User: The target is dephospho-CoA kinase from Kiloniella.

Target sequence: MHVLGLTGSIGMGKSTAAKMFQRLKVPVHDADAVVHQLMSKNGAAVQEISALFPETKTATGINRKKLGDAVFGQPGKLKQLEAILHPLVRQKMHRFIDRYARQRRELVVLDIPLLFETGGDKFCDSVLVVSCPKYIQDQRVLSRTGMTVEKYQGILKKQMPDMGKRARADFVIRSNQGRRYSFQQVQQIVEKLGSSDKRASGKQDRRFSPHLSLVCKQ

Starting minibinder: SEEHVRRVLEQPLAAELVTRSLVKAADPEQRARFERWFSEQARRARSPRLRELVARVRALFEQVRAEADQ

Modelled complex:
């Protein structure tokens, strides 16, 4: 099974690419969604978080608004919360990989924020970077309500530059040439990484654009 | 020391994901309080480690807020 890391700087269109893999029935590990689930009703983190932050417990799990008030501005409390969640986040990622390996899936995607910056690329066989030209990124990000040049520069300073990400990537897709073009690029990657049968019909004289699961021959 | 290096690398991931989850749950009023509070803590931070932590959380706050406006 191939484990593909998915990343991209702010404004590059990573979330759109993640949805395109899901549309092609490729399993996608959404690391943000996992943290939400760990704190939801019956979530594995609820008991330990409730023990440290009893004001945050509700019938539906952890109230994340109250948890934010309890930990922001108190670095020691934020570190305690991170220590609770760290082993659980790791376990969920390993269980995801193991689950789909047991199902004999050929490709899975890890959608992990700041993949390179956190060392998350160590869990991946290859990395896909979603990119667009700098001026498009600037336009997309600076159009957000309440965004300023100063805030945007502060965000970029805490991230690996896009050129550095692209230099380390195994694949790059462009998000500035329309969704159809981006989807075709995703399909080509899925064909390359998700196909075990390279004896596809020789009657196709065009580039690969077959449907993911329907055109594998034998 | 391989285990030590692995632990150090994996802790930033949990920190990023936790911060992102809390910022995504915040309403506009709570986000404005956090923004003012991070600015104040950045000025009052007594150690380089505390300043870096506050700056990292502030940068993540702004990134997640910008992502939510899509």
């Amino acid at each position: 099974m191939h484990v593909l890391g998915l990343t991209g700087s702010i404004g590059m269109g990573k979330s759109t690419a993640a949805k395109m893999f899901q549309r092609l029935k490729v399993p996608v590990h959404d690391a943000d969604a996992v943290v939400h689930q760990l704190m939801s009703k019956n979530g594995a983190a609820v008991q330990e978080i409730s023990a440290l932050f009893p004001e945050t417990k509700t019938a539906t799990g952890i109230n994340r608004k109250k948890l934010g008030d309890a930990v922001f501005g108190q670095p020691g409390k934020l570190k305690q919360l991170e220590a609770i969640l760290h082993p659980l986040v790791r376990q969920k990622m390993h269980r995801f990989i193991d689950r789909y390996a047991r199902q004999r899936r050929e490709l899975v995607v890890l959608d992990i924020p700041l993949l390179f910056e956190t060392g998350g690329d160590k869990f991946c066989d290859s990395v896909l970077v979603v990119s667009c030209p700098k001026y498009i990124q600037d336009q997309r990000v600076l159009s957000r309500t309440g965004m300023t040049v100063e805030k945007y520069q502060g965000i970029l300073k805490k991230q690996m530059p896009d050129m550095g990400k692209r230099a380390r990537a195994d694949f790059v897709i462009r998000s500035n040439q329309g969704r159809r073009y981006s989807f075709q690029q995703v399909q080509q990657i899925v064909e390359k990484l998700g196909s075990s049968d390279k004896r596809a019909s020789g009657k196709q004289d065009r580039r690969f654009s077959p449907h993911l699961s329907l055109v594998c021959k034998q | 020391s391989e285990e030590h290096v692995r632990r150090v690398l994996e802790q930033p991931l949990a920190a990023e994901l936790v911060t992102r989850s809390l910022v995504k749950a915040a309403d506009p009023e709570q986000r404005a309080r956090f923004e003012r509070w991070f600015s104040e803590q950045a000025r009052r931070a007594r150690s380089p480690r505390l300043r870096e932590l506050v700056a990292r959380v502030r940068a993540l706050f702004e990134q997640v807020r910008a992502e939510a406006d899509q």

Expert: All structures and binding effects here are predictions from modelled interfaces, not measurements.

User: Binder Pro12, in helix 1, rests against target Thr118. What does P12M do?

Expert: The mutant ranks far higher and becomes the running best. Met12 lies against target Phe72 and Leu78, while binder His4 and Val8 gain contacts around target Gly73 and Pro75. The long nonpolar side chain probably anchors helix 1 on this hydrophobic patch.

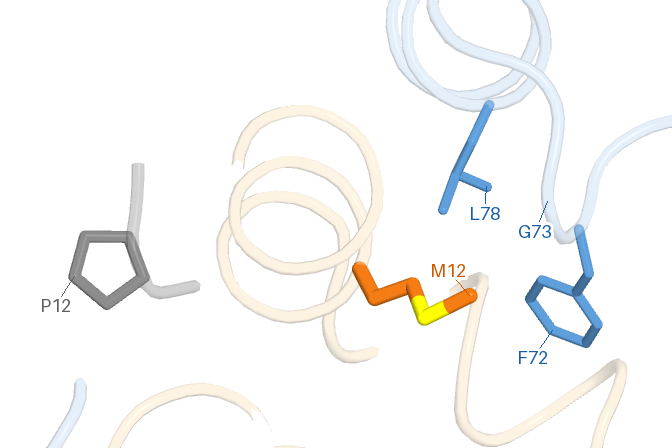
P12M near target Phe72, Gly73 and Leu78 (blue), with the old side chain (gray) overlaid on the new (orange). The close-ups each come from a single predicted structure, whose polar contacts are dashed; the text follows the consensus of the predictions, so the two can differ.

User: What about R7Q/L22Q/E67R? Binder Arg7 grazes target Pro75, Leu22 contacts target Arg64, Leu67, Gly68 and Phe72, and Glu67 sits near the target's like-charged Asp32.

Expert: This is a much poorer predicted binder, so it is dropped. The model cannot place it reliably. Making the well-packed Leu22 polar is a plausible cause, though no mutation is isolated.

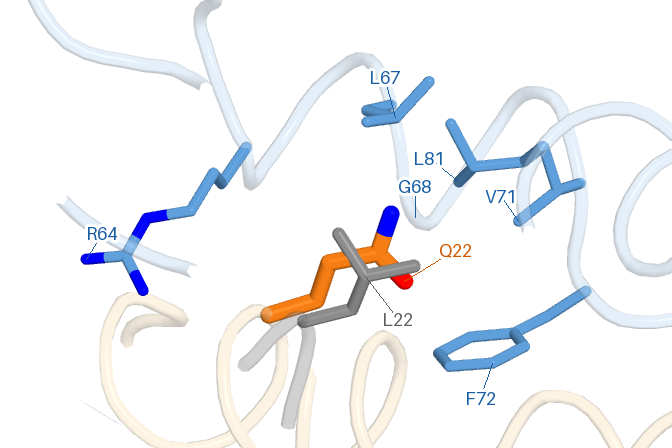
L22Q on the earlier pose, among target Arg64, Leu67, Gly68 and Phe72.

User: And V8A/M12H/Q30G? Binder Val8 touches target Gly73 and Pro75, Met12 meets target Phe72 and Leu78, and Gln30 hydrogen-bonds to the target's Asp69 and Lys65 backbone.

Expert: The modelled interface deteriorates sharply, and the running best stays. The binder shifts, putting His12 on target Thr118, while Ala8 and Gly30 make little contact. Losing nonpolar packing and hydrogen bonds together may explain it.

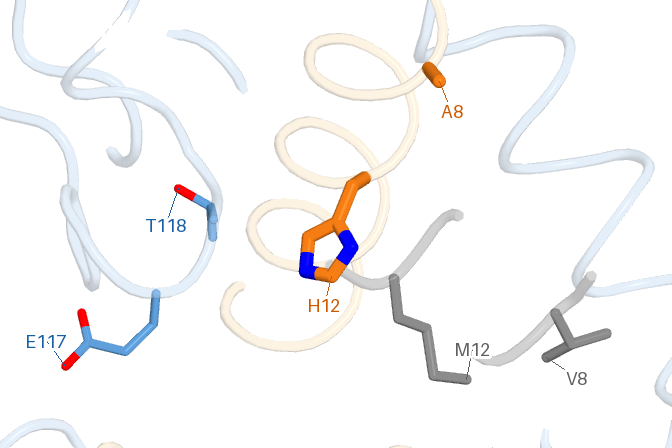
M12H and V8A with target Glu117 and Thr118, the old binder overlaid on the new pose.

User: Binder Glu16 opens helix 2 and touches target Leu114. How does E16P fare?

Expert: It is expected to help and is carried forward. Pro16 only brushes target Leu114 and Thr118, so contacts hardly explain the gain. Proline often suits a helix's first turn and may steady the backbone.

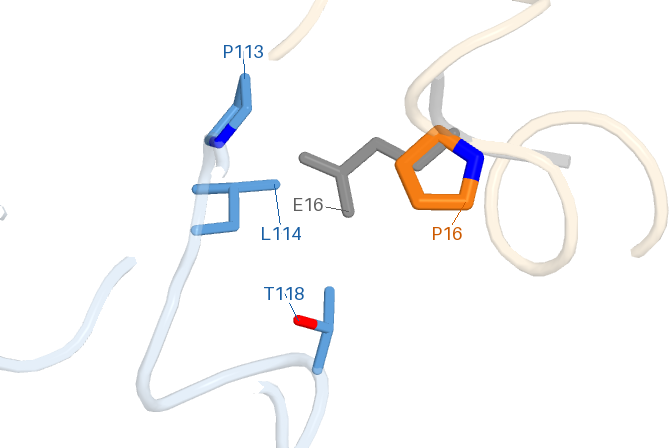
E16P beside target Pro113, Leu114 and Thr118.

User: What of M12H/V18D/L22F? Binder Met12 covers target Phe72 and Leu78, Val18 meets target Leu78, Leu81, Glu82 and Leu85, and Leu22 lies along target Arg64, Leu67, Gly68 and Phe72.

Expert: It ranks far lower, has no dependable docked position and is discarded. Aspartate would bring charge among leucines and beside a glutamate, phenylalanine may crowd its site, and histidine is more polar than methionine. Any could contribute.

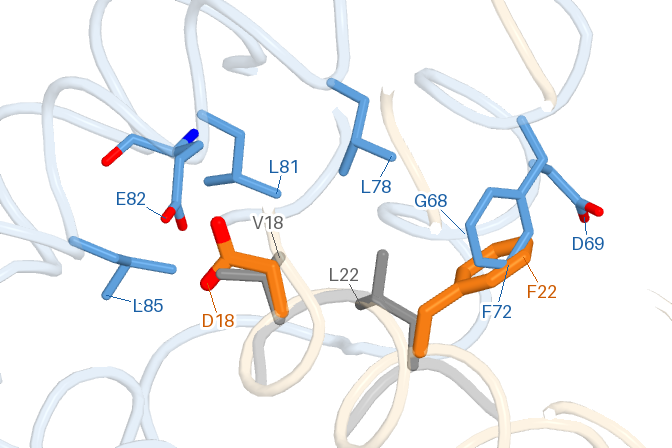
L22F and V18D on the earlier pose, near target Gly68, Phe72, Leu81, Glu82 and Leu85.

User: What does V18I do against those same target leucines and Glu82?

Expert: The ranking hardly moves, so Val18 stays. Ile18 touches the same residues, suggesting room for a slightly larger hydrophobic group but no reward for it.

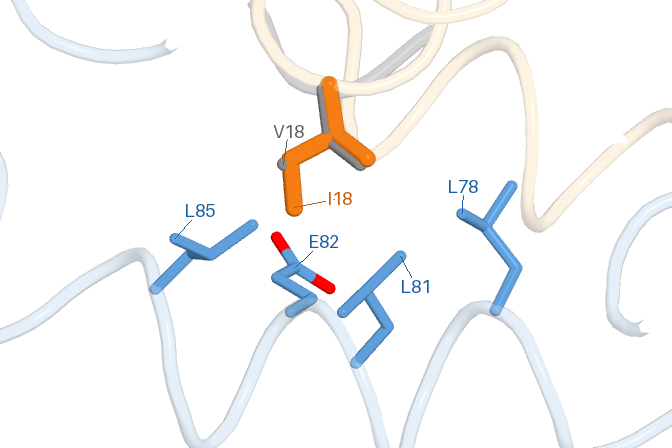
V18I among target Leu78, Leu81, Glu82 and Leu85.

User: Binder Ser21, in helix 2, touches target Val35 and hydrogen-bonds to target Arg64. What happens with S21A?

Expert: Predicted binding is about the same, and Ser21 remains. Ala21 loses those bonds and skims target Val35 and Met39. Binder Trp37 and Phe38 take over from Thr19 and Leu22 on target Phe72, which may compensate.

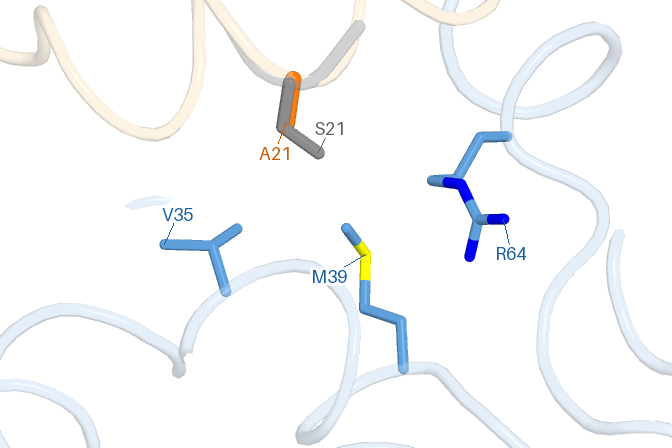
S21A near target Val35, Met39 and Arg64.

User: And H4E? Binder His4 touches target Pro75 and hydrogen-bonds to the target's Gly73 backbone.

Expert: It ranks level with the running best and is not kept. Glu4 retains the proline contact without the hydrogen bond, so that bond seems dispensable.

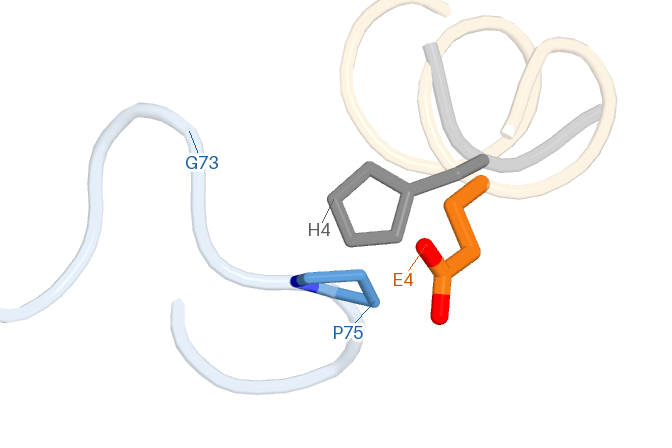
H4E beside target Gly73 and Pro75.

User: How about R7E/A26M/E62D? Binder Arg7 touches target Pro75, loop residue Ala26 has no stable partner, and Glu62 contacts target Ile155 and forms a salt bridge with target Lys151.

Expert: The modelled interface improves, making this the running best. Met26 reaches target Phe72, Glu7 stays on the proline, and Asp62 keeps both neighbours without the salt bridge. Extra packing around the aromatic ring is a plausible reason, but the mutations' effects cannot be separated.

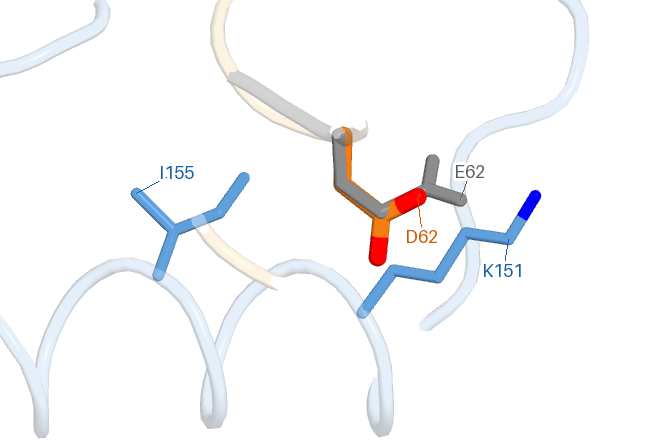
E62D beside target Lys151 and Ile155.

User: Binder Glu7 now rests on target Pro75. What does E7L change?

Expert: It is expected neither to help nor to hurt, so Glu7 stays. Leu7 makes the same contact, which apparently gains nothing from a more hydrophobic partner.

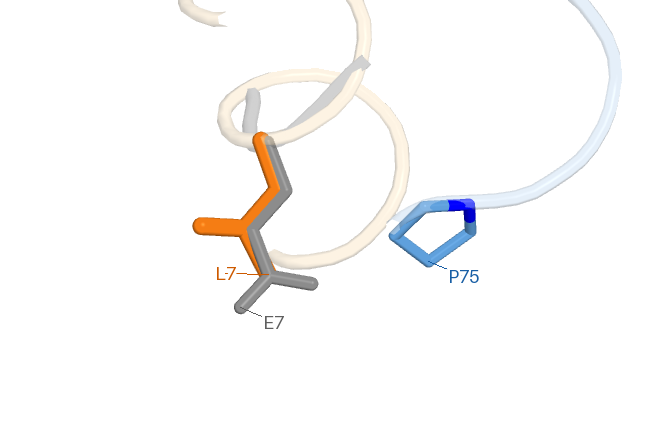
E7L next to target Pro75.

User: Binder Pro16 lightly contacts target Leu114 and Thr118. What about P16Q?

Expert: That gives a poorer predicted binder, and Pro16 is retained. Gln16 makes the same faint contacts. Since both glutamate and neutral glutamine trail proline, backbone rigidity is a likelier explanation than charge removal.

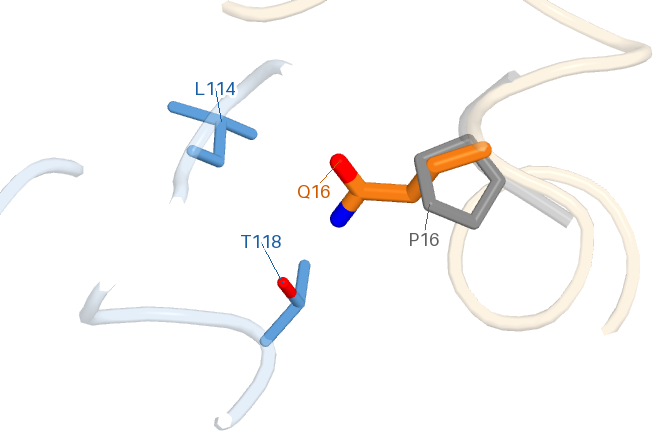
P16Q near target Leu114 and Thr118.

User: Binder Arg20, in helix 2, forms a salt bridge with target Asp32 and touches target Pro113. How does R20I compare?

Expert: They rank about equally, and Arg20 stays. Ile20 keeps only the proline contact. Binder Lys24, already paired with target Asp32, now also packs against it, perhaps covering the loss.

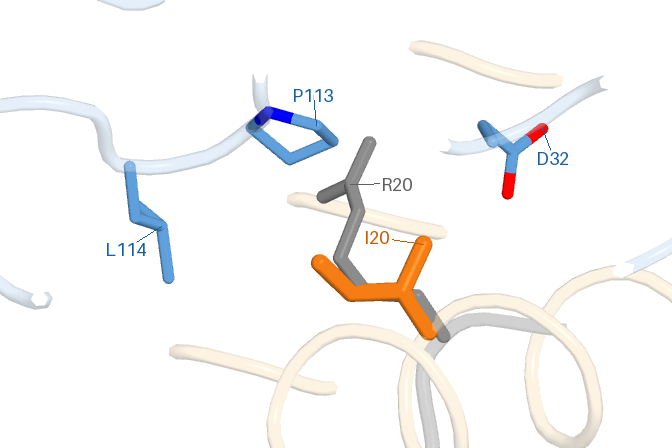
R20I with target Asp32, Pro113 and Leu114.

User: And M12L, where binder Met12 lies on target Phe72 and Leu78?

Expert: This mutation is expected to hurt and is left out. Leu12 touches the same pair, though binder Thr19 loses its contact with target Phe72. Flexible, unbranched methionine probably fits better, so hydrophobicity alone seems insufficient.

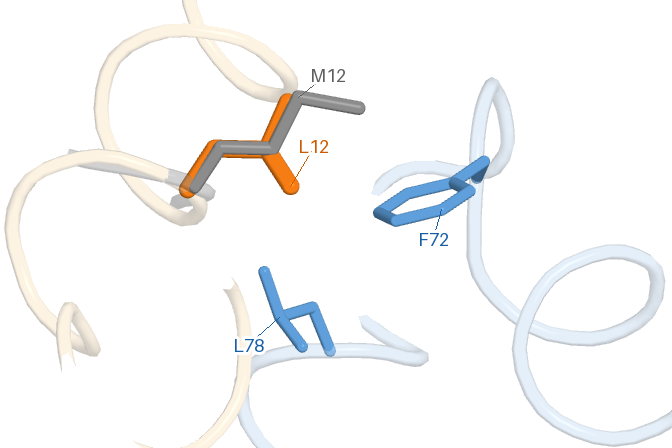
M12L beside target Phe72 and Leu78.

User: Back at binder Glu7, against target Pro75, what does E7S do?

Expert: Predicted binding is essentially unchanged, and the running best stands. Ser7 just grazes the proline, while binder Gln11 gains a hydrogen bond to the target's Lys79 backbone. Position 7 appears permissive.

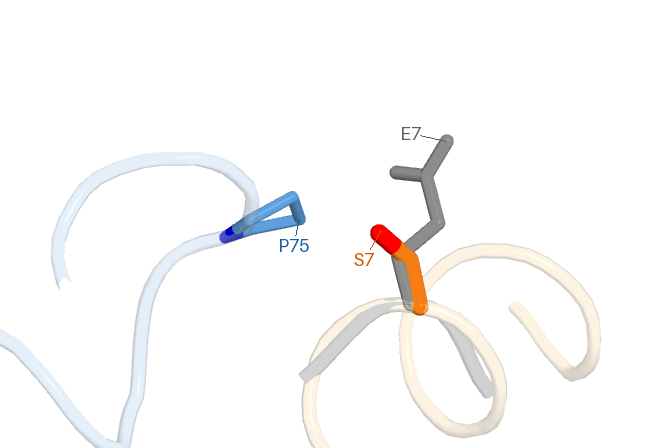
E7S next to target Pro75.

User: Binder Asp62, in helix 4, contacts target Lys151 and Ile155. What about D62F?

Expert: The mutant ranks much the same, so Asp62 remains. Phe62 keeps both neighbours. Binder Arg58 gains a salt bridge to target Glu150 while binder Phe61 leaves target Phe72, changes that may cancel.

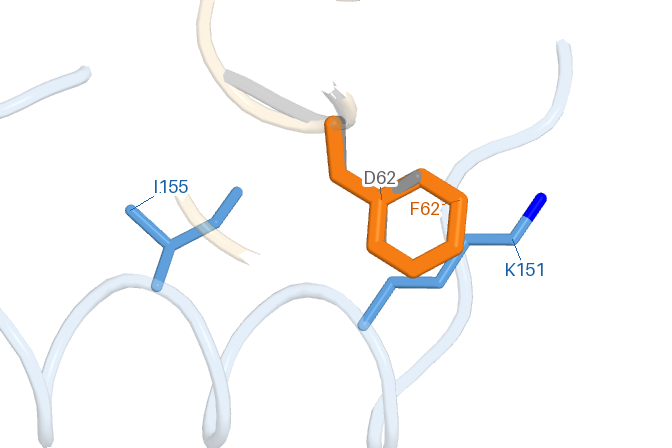
D62F beside target Lys151 and Ile155.

User: Binder Ala55, also in helix 4, is in slight contact with target Lys158. How does A55P fare?

Expert: It makes no clear difference to the ranking and is not adopted. Pro55 sits more closely against that lysine, but binder Glu52 loses its salt bridge to it, possibly an even trade.

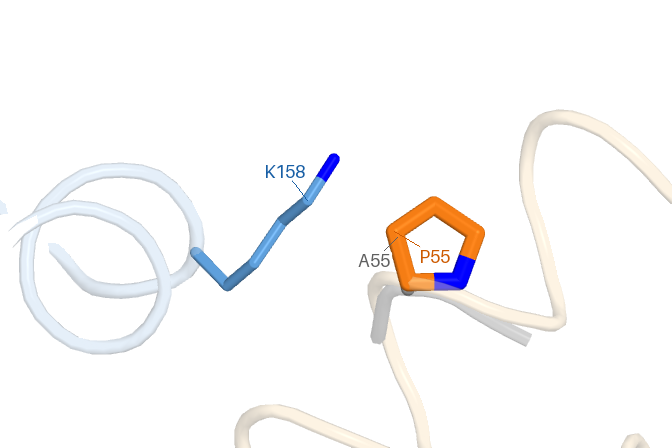
A55P next to target Lys158.

User: Which design is best overall, and what does this target want?

Expert: The best carries R7E/P12M/E16P/A26M/E62D. It is a far better predicted binder than the start, with a confidently modelled interface.

Its sequence: SEEHVREVLEQMLAAPLVTRSLVKAMDPEQRARFERWFSEQARRARSPRLRELVARVRALFDQVRAEADQ

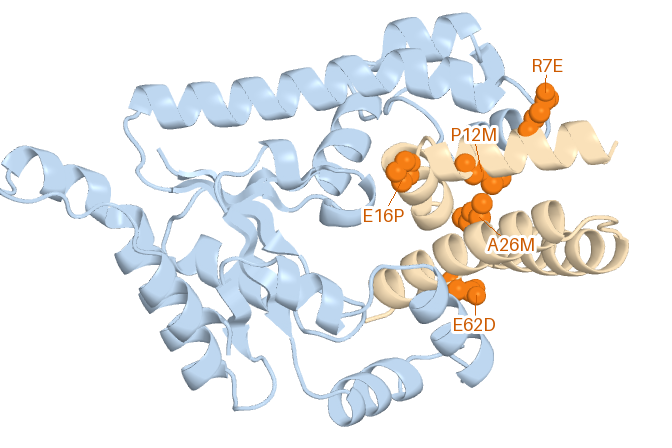
The final complex, with the target pale blue, the binder pale orange and side chains changed from the start as orange spheres.

The predictions favor nonpolar packing around target Phe72 and the nearby leucines. Methionine at binder position 12 has the clearest support, and proline at 16 is preferred, probably for its backbone shape. Binder Val8, Val18, Leu22 and Met26 extend the hydrophobic face, and Gln30 adds hydrogen bonds, though evidence for their importance comes only from contacts and combined mutations.

Binder positions 4, 7, 20, 21, 55 and 62 tolerate the single substitutions tried, even where a hydrogen bond or salt bridge disappears, and position 18 accepts isoleucine. The predictions disfavor leucine at 12, glutamate or glutamine at 16, and combinations that put polar or charged side chains at 12, 18 or 22.